Interviewer: What surface does this 72-residue minibinder cover? Its target is the pre ATP-grasp domain-containing protein annotated as tyramine–L-glutamate ligase, from Methanobacteriaceae.

Target sequence: MKLLIFEYATASGIDDPEIFLEGRSMLEALLADFRDFDVEFLLSERFADMDIGAGFRPSSIGDLDEWLQENLKGFDACMFIAAEEGMELYRLTRIIEKSGVLLLGSSGDAVMTCSDKRLT

Starting binder: SKEEMEEELEELKKLIKVIMRRIERVMDRLDEVDDDDEDKRDRLLEQLKIMQSALFKLMEMYFKKAREIENN

The predicted pose of the binder on its target:
Amino acid sequence: MKLLIFEYATASGIDDPEIFLEGRSMLEALLADFRDFDVEFLLSERFADMDIGAGFRPSSIGDLDEWLQENLKGFDACMFIAAEEGMELYRLTRIIEKSGVLLLGSSGDAVMTCSDKRLT
Amino acid sequence: SKEEMEEELEELKKLIKVIMRRIERVMDRLDEVDDDDEDKRDRLLEQLKIMQSALFKLMEMYFKKAREIENN
């Protein structure tokens, strides 16, 4: 079973350092939950030189939506995190549901709590 | 092969356990939401609905695979 995991800020190339650090923390906690699985995670080309993902292999991507539309078929299931109040959560959920890939969840609230406190 | 099918069954079981643990985390968060924070409650309920749907599909896959193994 092959799993796709991503967090929106780190996968989309967010420009804000504080949002990036929060997103990175949530991504790494999410990956830790799935450490025993065959996981691929997404990372924007903007961050390609960074050591992220705790031993998992990143796919370095340009446009997230375009990548998902072209590549989701190669996975059995997907899990992602997006900002709770943004339209991105809804939009990404729709893309994954239309692909037929099993969506395992789409929120950071189930993630280990290191990201809940001070990311600075 | 039967060995491959048993490995797949074990992997499904592990994934079901991870999803169940994550559902419990969301339920715990839901119990902590202030009564007047309807937006947070609605988001947690939507997340829970997605995860429960995934759990149901994974359990269907698990029982189907287990049945195939028993029939061999």
């Amino acid at each position: 079973m092959k799993l796709l995991i991503f967090e929106y800020a780190t996968a989309s190339g967010i420009d804000d350092p504080e949002i990036f650090l929060e997103g990175r923390s949530m991504l790494e906690a999410l990956l830790a939950d799935f450490r025993d699985f065959d996981v691929e995670f997404l990372l924007s080309e903007r961050f390609a030189d960074m050591d992220i993902g705790a031993g998992f292999r990143p796919s370095s991507i340009g446009d997230l939506d375009e990548w998902l539309q072209e590549n989701l078929k190669g996975f059995d299931a997907c899990m992602f995190i997006a900002a709770e109040e943004g339209m991105e959560l809804y939009r990404l959920t729709r893309i994954i549901e239309k692909s037929g890939v099993l969506l395992l969840g789409s929120s950071g609230d189930a993630v280990m709590t290191c990201s809940d406190k001070r990311l600075t | 092969s039967k060995e491959e099918m048993e490995e797949e069954l074990e992997e499904l079981k592990k994934l079901i356990k991870v999803i169940m643990r994550r559902i419990e985390r969301v339920m715990d968060r839901l119990d902590e939401v202030d009564d007047d924070d309807e937006d947070k409650r609605d988001r947690l309920l939507e997340q829970l609905k997605i995860m429960q749907s995934a759990l149901f599909k994974l359990m269907e896959m698990y029982f189907k695979k287990a049945r195939e193994i028993e029939n061999n």

Designer: A hydrophobic patch including target Met1, Phe34, Phe37, Met79, Leu102 and Leu104, bordered by acidic Asp33, Glu84 and Asp109. Two binder helices lie across it. These structures are predictions, and each verdict on binding is computed from them, not measured.

Interviewer: Swapped residues are the binder's, their partners the target's, and the baseline is the best design so far. In p.Lys14Trp + p.Lys57Trp, the original lysines rest against Phe37 and Leu102. Is predicted binding better, worse or the same?

Designer: Far worse. The binder docks differently, and neither tryptophan holds a contact. One or both may be too bulky.

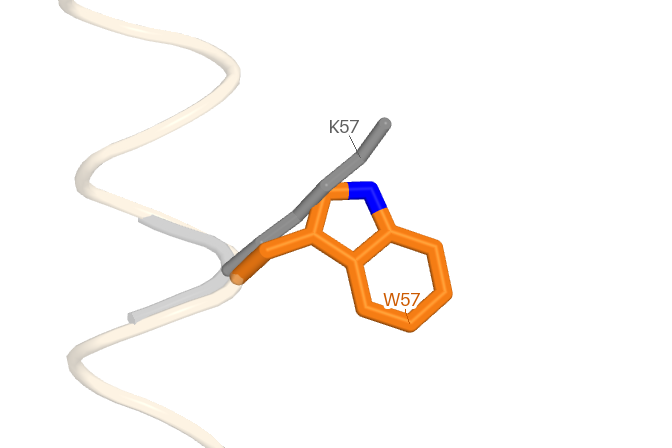
Close-up of p.Lys57Trp with no target residue nearby; throughout, old side chains are gray, new ones orange and target residues blue. The close-ups each come from a single predicted structure, whose polar contacts are dashed; the discussion ignores those that don't recur across predictions.

Interviewer: In p.Arg22Lys + p.Lys40Arg + p.Arg43Glu, the originals form salt bridges: Arg22 with Asp33, Lys40 with Glu84 and Asp109, Arg43 with Glu84. Is the variant predicted to bind less effectively?

Designer: Yes, less effectively. Lys22 keeps its bridge, but Arg40 pairs only with Asp109, and Glu43 hardly reaches Glu84. Losing both bridges to Glu84 while placing an acid nearby probably hurts.

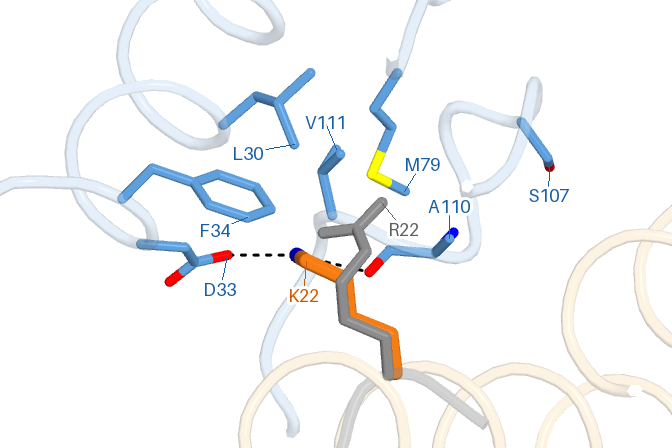
The p.Arg22Lys swap near target Asp33, Phe34 and Met79.

Interviewer: Take p.Leu15Asn + p.Arg25Tyr + p.Lys57His. Leu15 touches Met1, Phe34 and Phe37; Arg25 bonds with Asp33 and Ala110; Lys57 meets Leu102. Which way does predicted binding move?

Designer: Downward. The pose changes, and none of the replacements keeps a stable contact. Polar asparagine plausibly suits leucine's hydrophobic site poorly, though the swaps aren't separated.

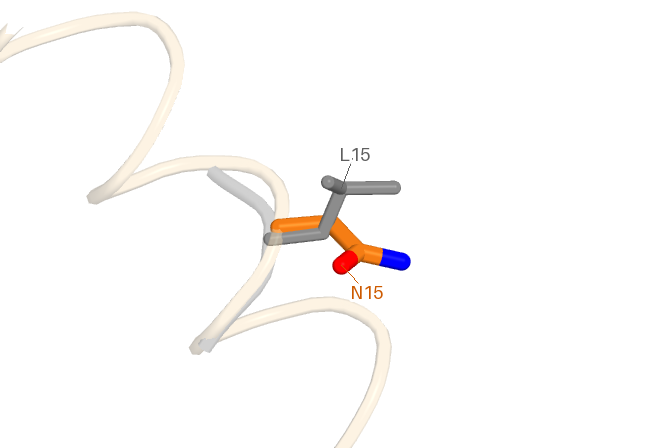
The p.Leu15Asn swap, with no target residue close enough to draw.

Interviewer: Arg43 pairs with Glu84, and Ala54 sits against Leu104. What does p.Arg43Phe + p.Ala54Arg do to predicted affinity?

Designer: Reduces it sharply. The binder lands elsewhere, with neither newcomer engaged. A long, charged arginine probably cannot fit where alanine meets leucine.

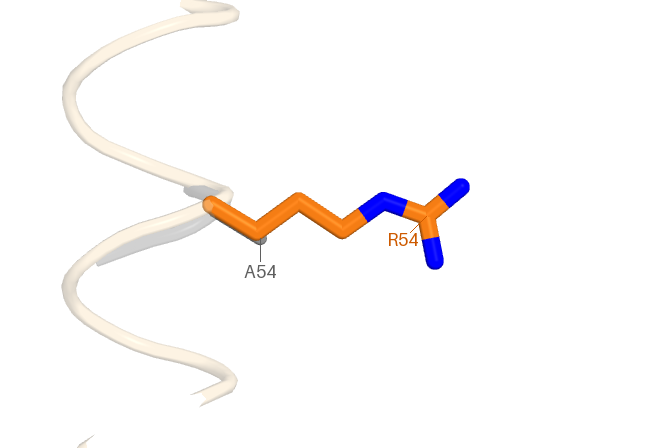
The p.Ala54Arg swap, with no target residue in range.

Interviewer: Val18 touches Phe34 and Phe37, Arg43 bridges to Glu84, and Gln47 hydrogen-bonds to Ser106 and Ser107. Describe predicted affinity after p.Val18Trp + p.Arg43Asn + p.Gln47Tyr.

Designer: It falls steeply. No reliable pose emerges, so there are no contacts to interpret. Crowding by the two new aromatics is only a guess.

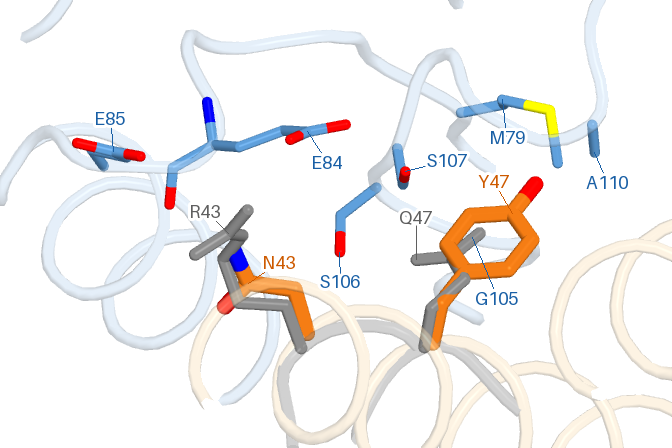
The p.Gln47Tyr and p.Arg43Asn swaps overlaid on the earlier pose, near target Glu84, Ser106 and Ser107.

Interviewer: Gln47 bonds to those serines, and Ile50 lies against Leu103. Does p.Gln47Ser + p.Ile50Met improve predicted binding, or is it a liability?

Designer: Neither; it's about neutral, so the baseline stays. Ser47 only grazes the target, while Met50 contacts Ser106. Glutamine's hydrogen bonds appear dispensable, unless methionine compensates.

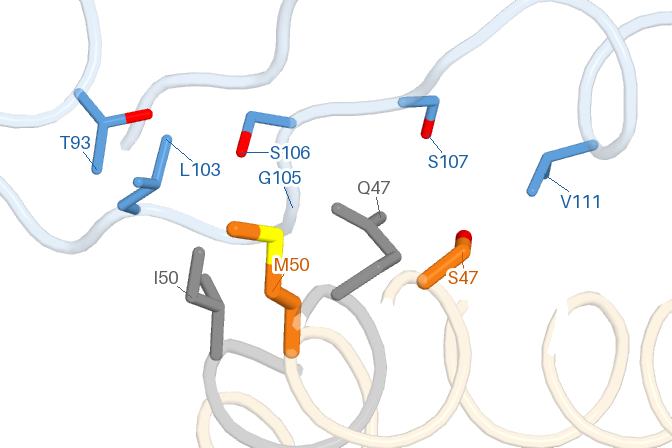
The p.Gln47Ser and p.Ile50Met swaps near target Leu103, Ser106 and Ser107.

Interviewer: Consider p.Val18Leu + p.Ile19Met + p.Asp39Arg. Val18 meets Phe34 and Phe37, Ile19 meets Leu104, and Asp39 has no stable partner. How does predicted binding compare?

Designer: Better, and this becomes the baseline. Leu18 keeps both phenylalanines and adds Asp33, Met19 stays on Leu104, and Arg39 remains unpartnered. Longer hydrophobic side chains may fill the patch better, but no swap earns individual credit.

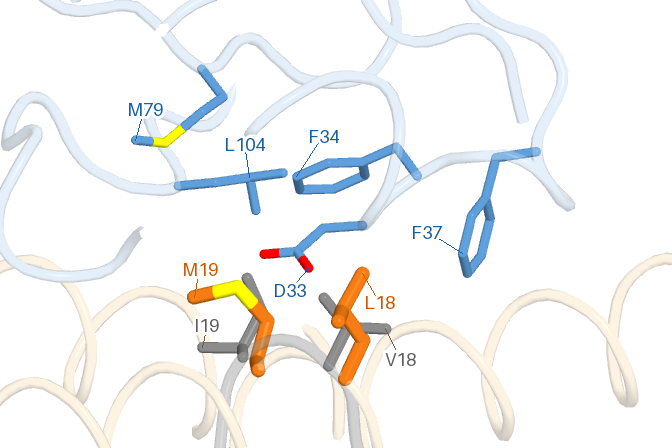
The p.Val18Leu and p.Ile19Met swaps beside target Asp33, Phe34, Phe37 and Leu104.

Interviewer: Arg22 bridges to Asp33, Arg29 skims Asp109, and Leu58 touches Leu102. Does p.Arg22Trp + p.Arg29Lys + p.Leu58Ile weaken predicted binding?

Designer: Yes. Lys29 meets Asp109, and Ile58 retains Leu102. Trp22 reaches Leu30, Phe34 and Met79 but offers Asp33 only a hydrogen bond. The missing charge may matter, although binder Arg21 now pairs with Asp33.

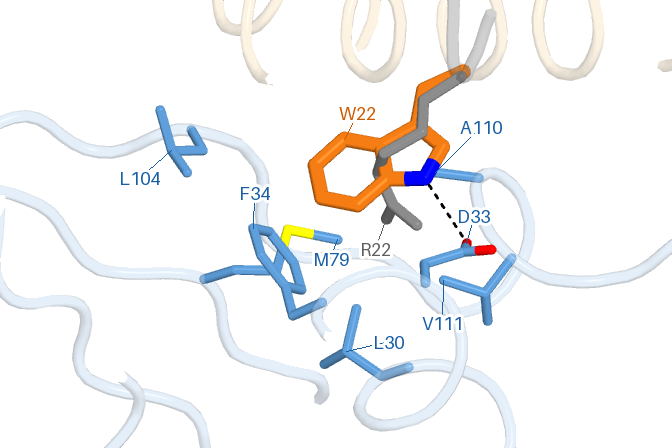
The p.Arg22Trp swap among target Leu30, Asp33, Phe34 and Met79.

Interviewer: Glu11 touches Phe37 and bonds to Met1's backbone; Val26 rests on Ala110. In which direction does p.Glu11Trp + p.Val26Tyr push predicted binding?

Designer: Downward. Trp11 keeps the bond and reaches Leu3 and Asp76, while Tyr26 merely brushes Ser107. The rings seem to displace the helix, pulling binder Leu15 off Met1 and Phe34.

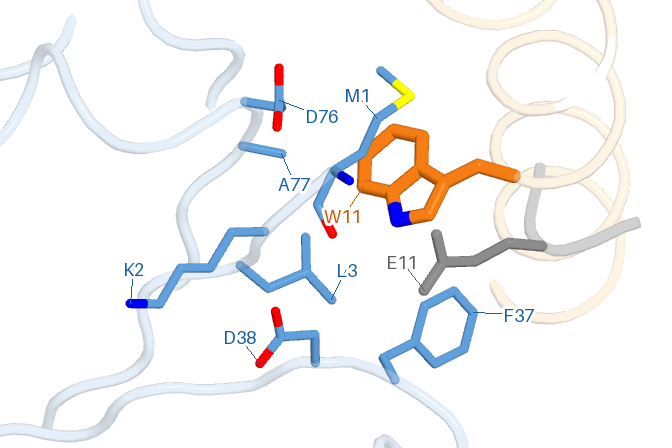
The p.Glu11Trp swap near target Met1, Leu3, Phe37 and Asp76.

Interviewer: Lys14 lies against Phe37, and Leu44 against Asp109. What does p.Lys14Tyr + p.Leu44Arg do to expected affinity?

Designer: Reduces it greatly. Yet Tyr14 keeps Phe37 and hydrogen-bonds to Asp36, and Arg44 forms a salt bridge with Asp109. These contacts don't explain the drop.

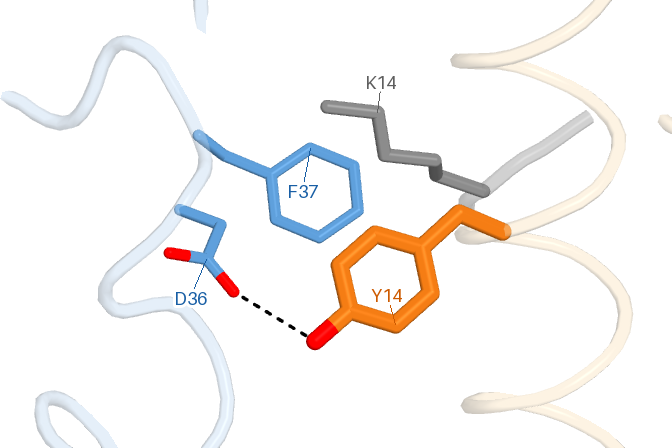
The p.Lys14Tyr swap beside target Asp36 and Phe37.

Interviewer: Met19 contacts Leu104, while Phe56 has no lasting target contact. Describe predicted affinity with p.Met19Ile + p.Phe56Ala.

Designer: It falls a long way. Ile19 still meets Leu104, but binder Arg22 loses Phe34 and Gln47 loses its bonds to Ser106. Since the starting design tolerates Ile19, removing Phe56 may unsettle the binder itself.

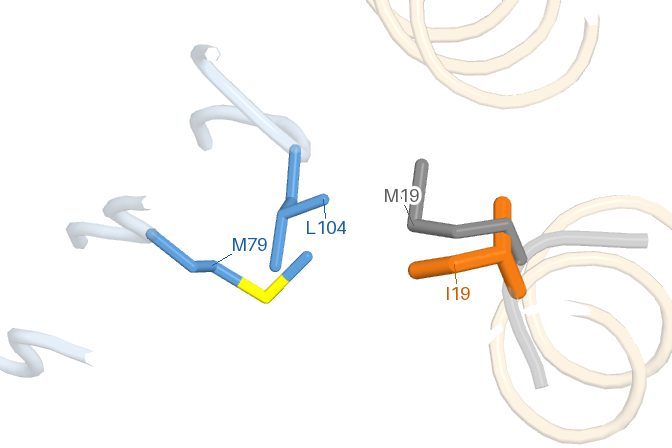
The p.Met19Ile swap near target Met79 and Leu104.

Interviewer: Glu11 contacts Met1 and Phe37; Arg22 bridges to Asp33 and touches Phe34 and Ala110. Is p.Glu11Val + p.Arg22Lys a predicted improvement or a liability?

Designer: An improvement, and the new baseline. Val11 keeps only Phe37. Lys22 holds the bridge, lies along Phe34 and Met79, and bonds to Met112's backbone. Binder Leu15 gains Leu104 and Met19 gains Met79, suggesting snugger hydrophobic packing. Lys22 also appears in an earlier, weaker variant, so its companions evidently matter.

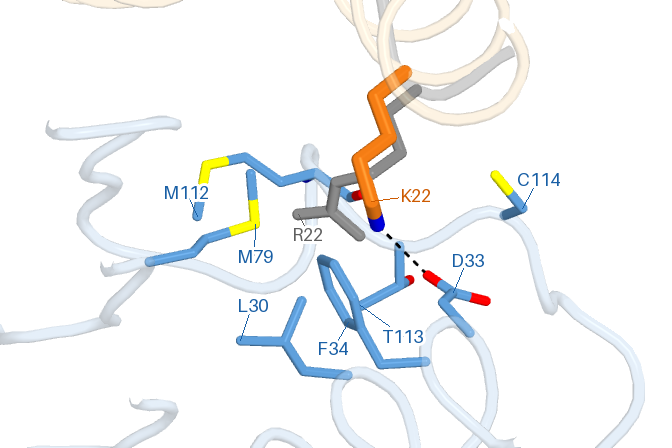
The p.Arg22Lys swap among target Asp33, Phe34, Met79 and Met112.

Interviewer: Lys14 touches Phe37; Leu15 touches Met1, Leu3, Phe37 and Leu104; Met51 touches Met112. Is p.Lys14Asn + p.Leu15Lys + p.Met51Ala predicted to be better, worse or the same?

Designer: Far worse. The binder adopts another pose, with all three positions disengaged. As with asparagine, a polar residue at 15 probably disrupts a hydrophobic anchor.

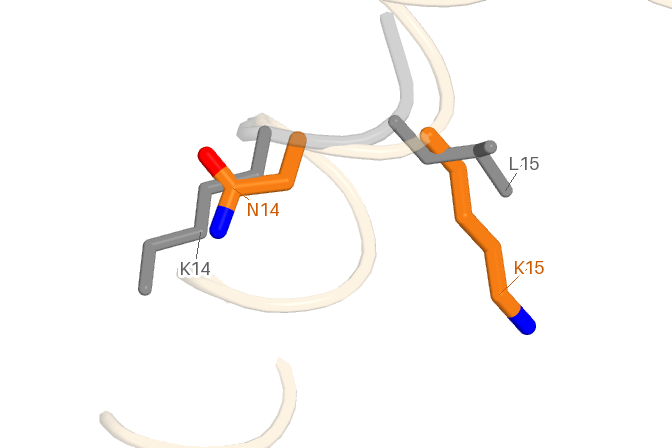
The p.Leu15Lys and p.Lys14Asn swaps, with no target residue nearby.

Interviewer: Arg21 grazes Cys114, Arg43 pairs with Glu84, and Lys57 meets Leu102. Does p.Arg21Met + p.Arg43Asn + p.Lys57Val make predicted binding less effective?

Designer: No, about equally effective, and the baseline stands. Met21 has no firm contact, Asn43 hydrogen-bonds to Glu84, and Val57 keeps Leu102. Apparently neither 43 nor 57 requires a charge.

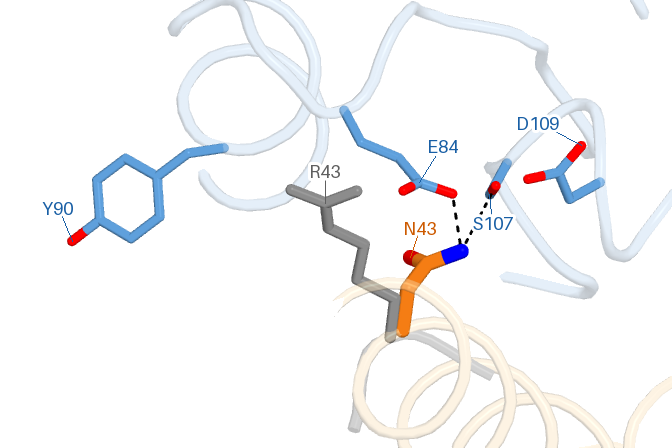
The p.Arg43Asn swap near target Glu84, Tyr90 and Asp109.

Interviewer: Leu44 skims Val111, Ala54 meets Leu104, and Lys57 meets Leu102. Where does p.Leu44Phe + p.Ala54Ser + p.Lys57Gly push predicted binding?

Designer: Downward. Phe44 contacts Asp109, Ser54 sits against Leu102 and Leu104, and Gly57 scarcely reaches Leu102. Serine brings a hydroxyl between leucines, and glycine removes packing and can loosen a helix; either could contribute.

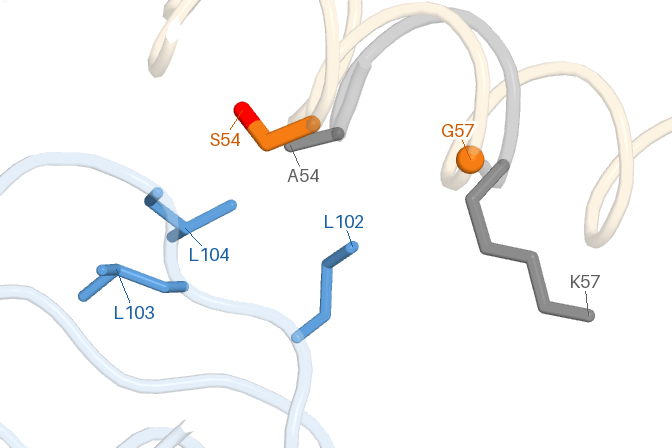
The p.Ala54Ser and p.Lys57Gly swaps beside target Leu102, Leu103 and Leu104.

Interviewer: Leu18 touches Asp33, Phe34 and Phe37; Lys22 bridges to Asp33; Leu58 touches Leu102. What does p.Leu18Met + p.Lys22Glu + p.Leu58Met do to predicted affinity?

Designer: Reduces it severely. Both methionines retain their predecessors' partners, but Glu22 sits close to Asp33 and the pose shifts. Repulsion between the acids is the likeliest cause.

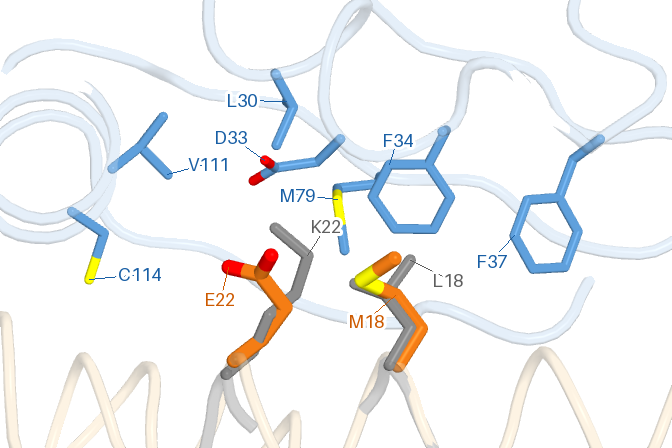
The p.Lys22Glu and p.Leu18Met swaps near target Asp33, Phe34 and Phe37.

Interviewer: Which design comes out best?

Designer: The one carrying p.Glu11Val + p.Val18Leu + p.Ile19Met + p.Arg22Lys + p.Asp39Arg. Its interface is confidently modelled, and it is predicted to bind better than the start.

Final binder: SKEEMEEELEVLKKLIKLMMRKIERVMDRLDEVDDDDERKRDRLLEQLKIMQSALFKLMEMYFKKAREIENN

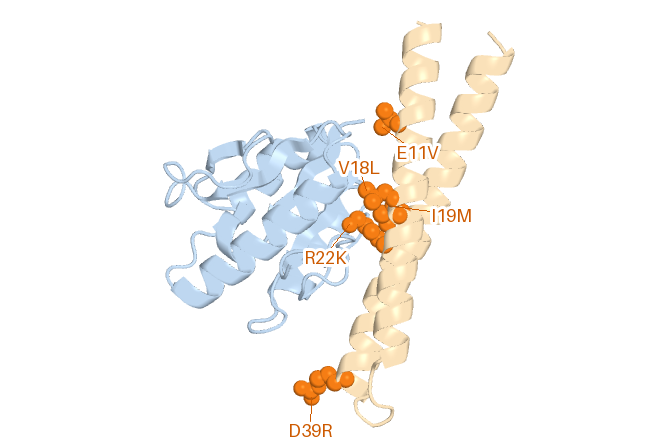
The final complex, with the target pale blue, the binder pale orange and changed side chains as orange spheres.

Interviewer: What does this target want from a binder?

Designer: The predictions favor medium-sized hydrophobic side chains at binder positions 11, 15, 18 and 19, covering target Met1, Phe34, Phe37, Met79 and Leu104. Position 22 does best with a positive charge facing target Asp33. On the second helix, they favor a small nonpolar residue at 54, aliphatic packing at 57 and 58 against target Leu102, and a hydrogen-bond donor at 43 for target Glu84.

They disfavor acids facing the target's acids, polar residues at 15, and new bulky aromatics along the interface, and they suggest keeping binder Lys14 and Phe56. Because the swaps come in groups, each single-position preference remains an inference.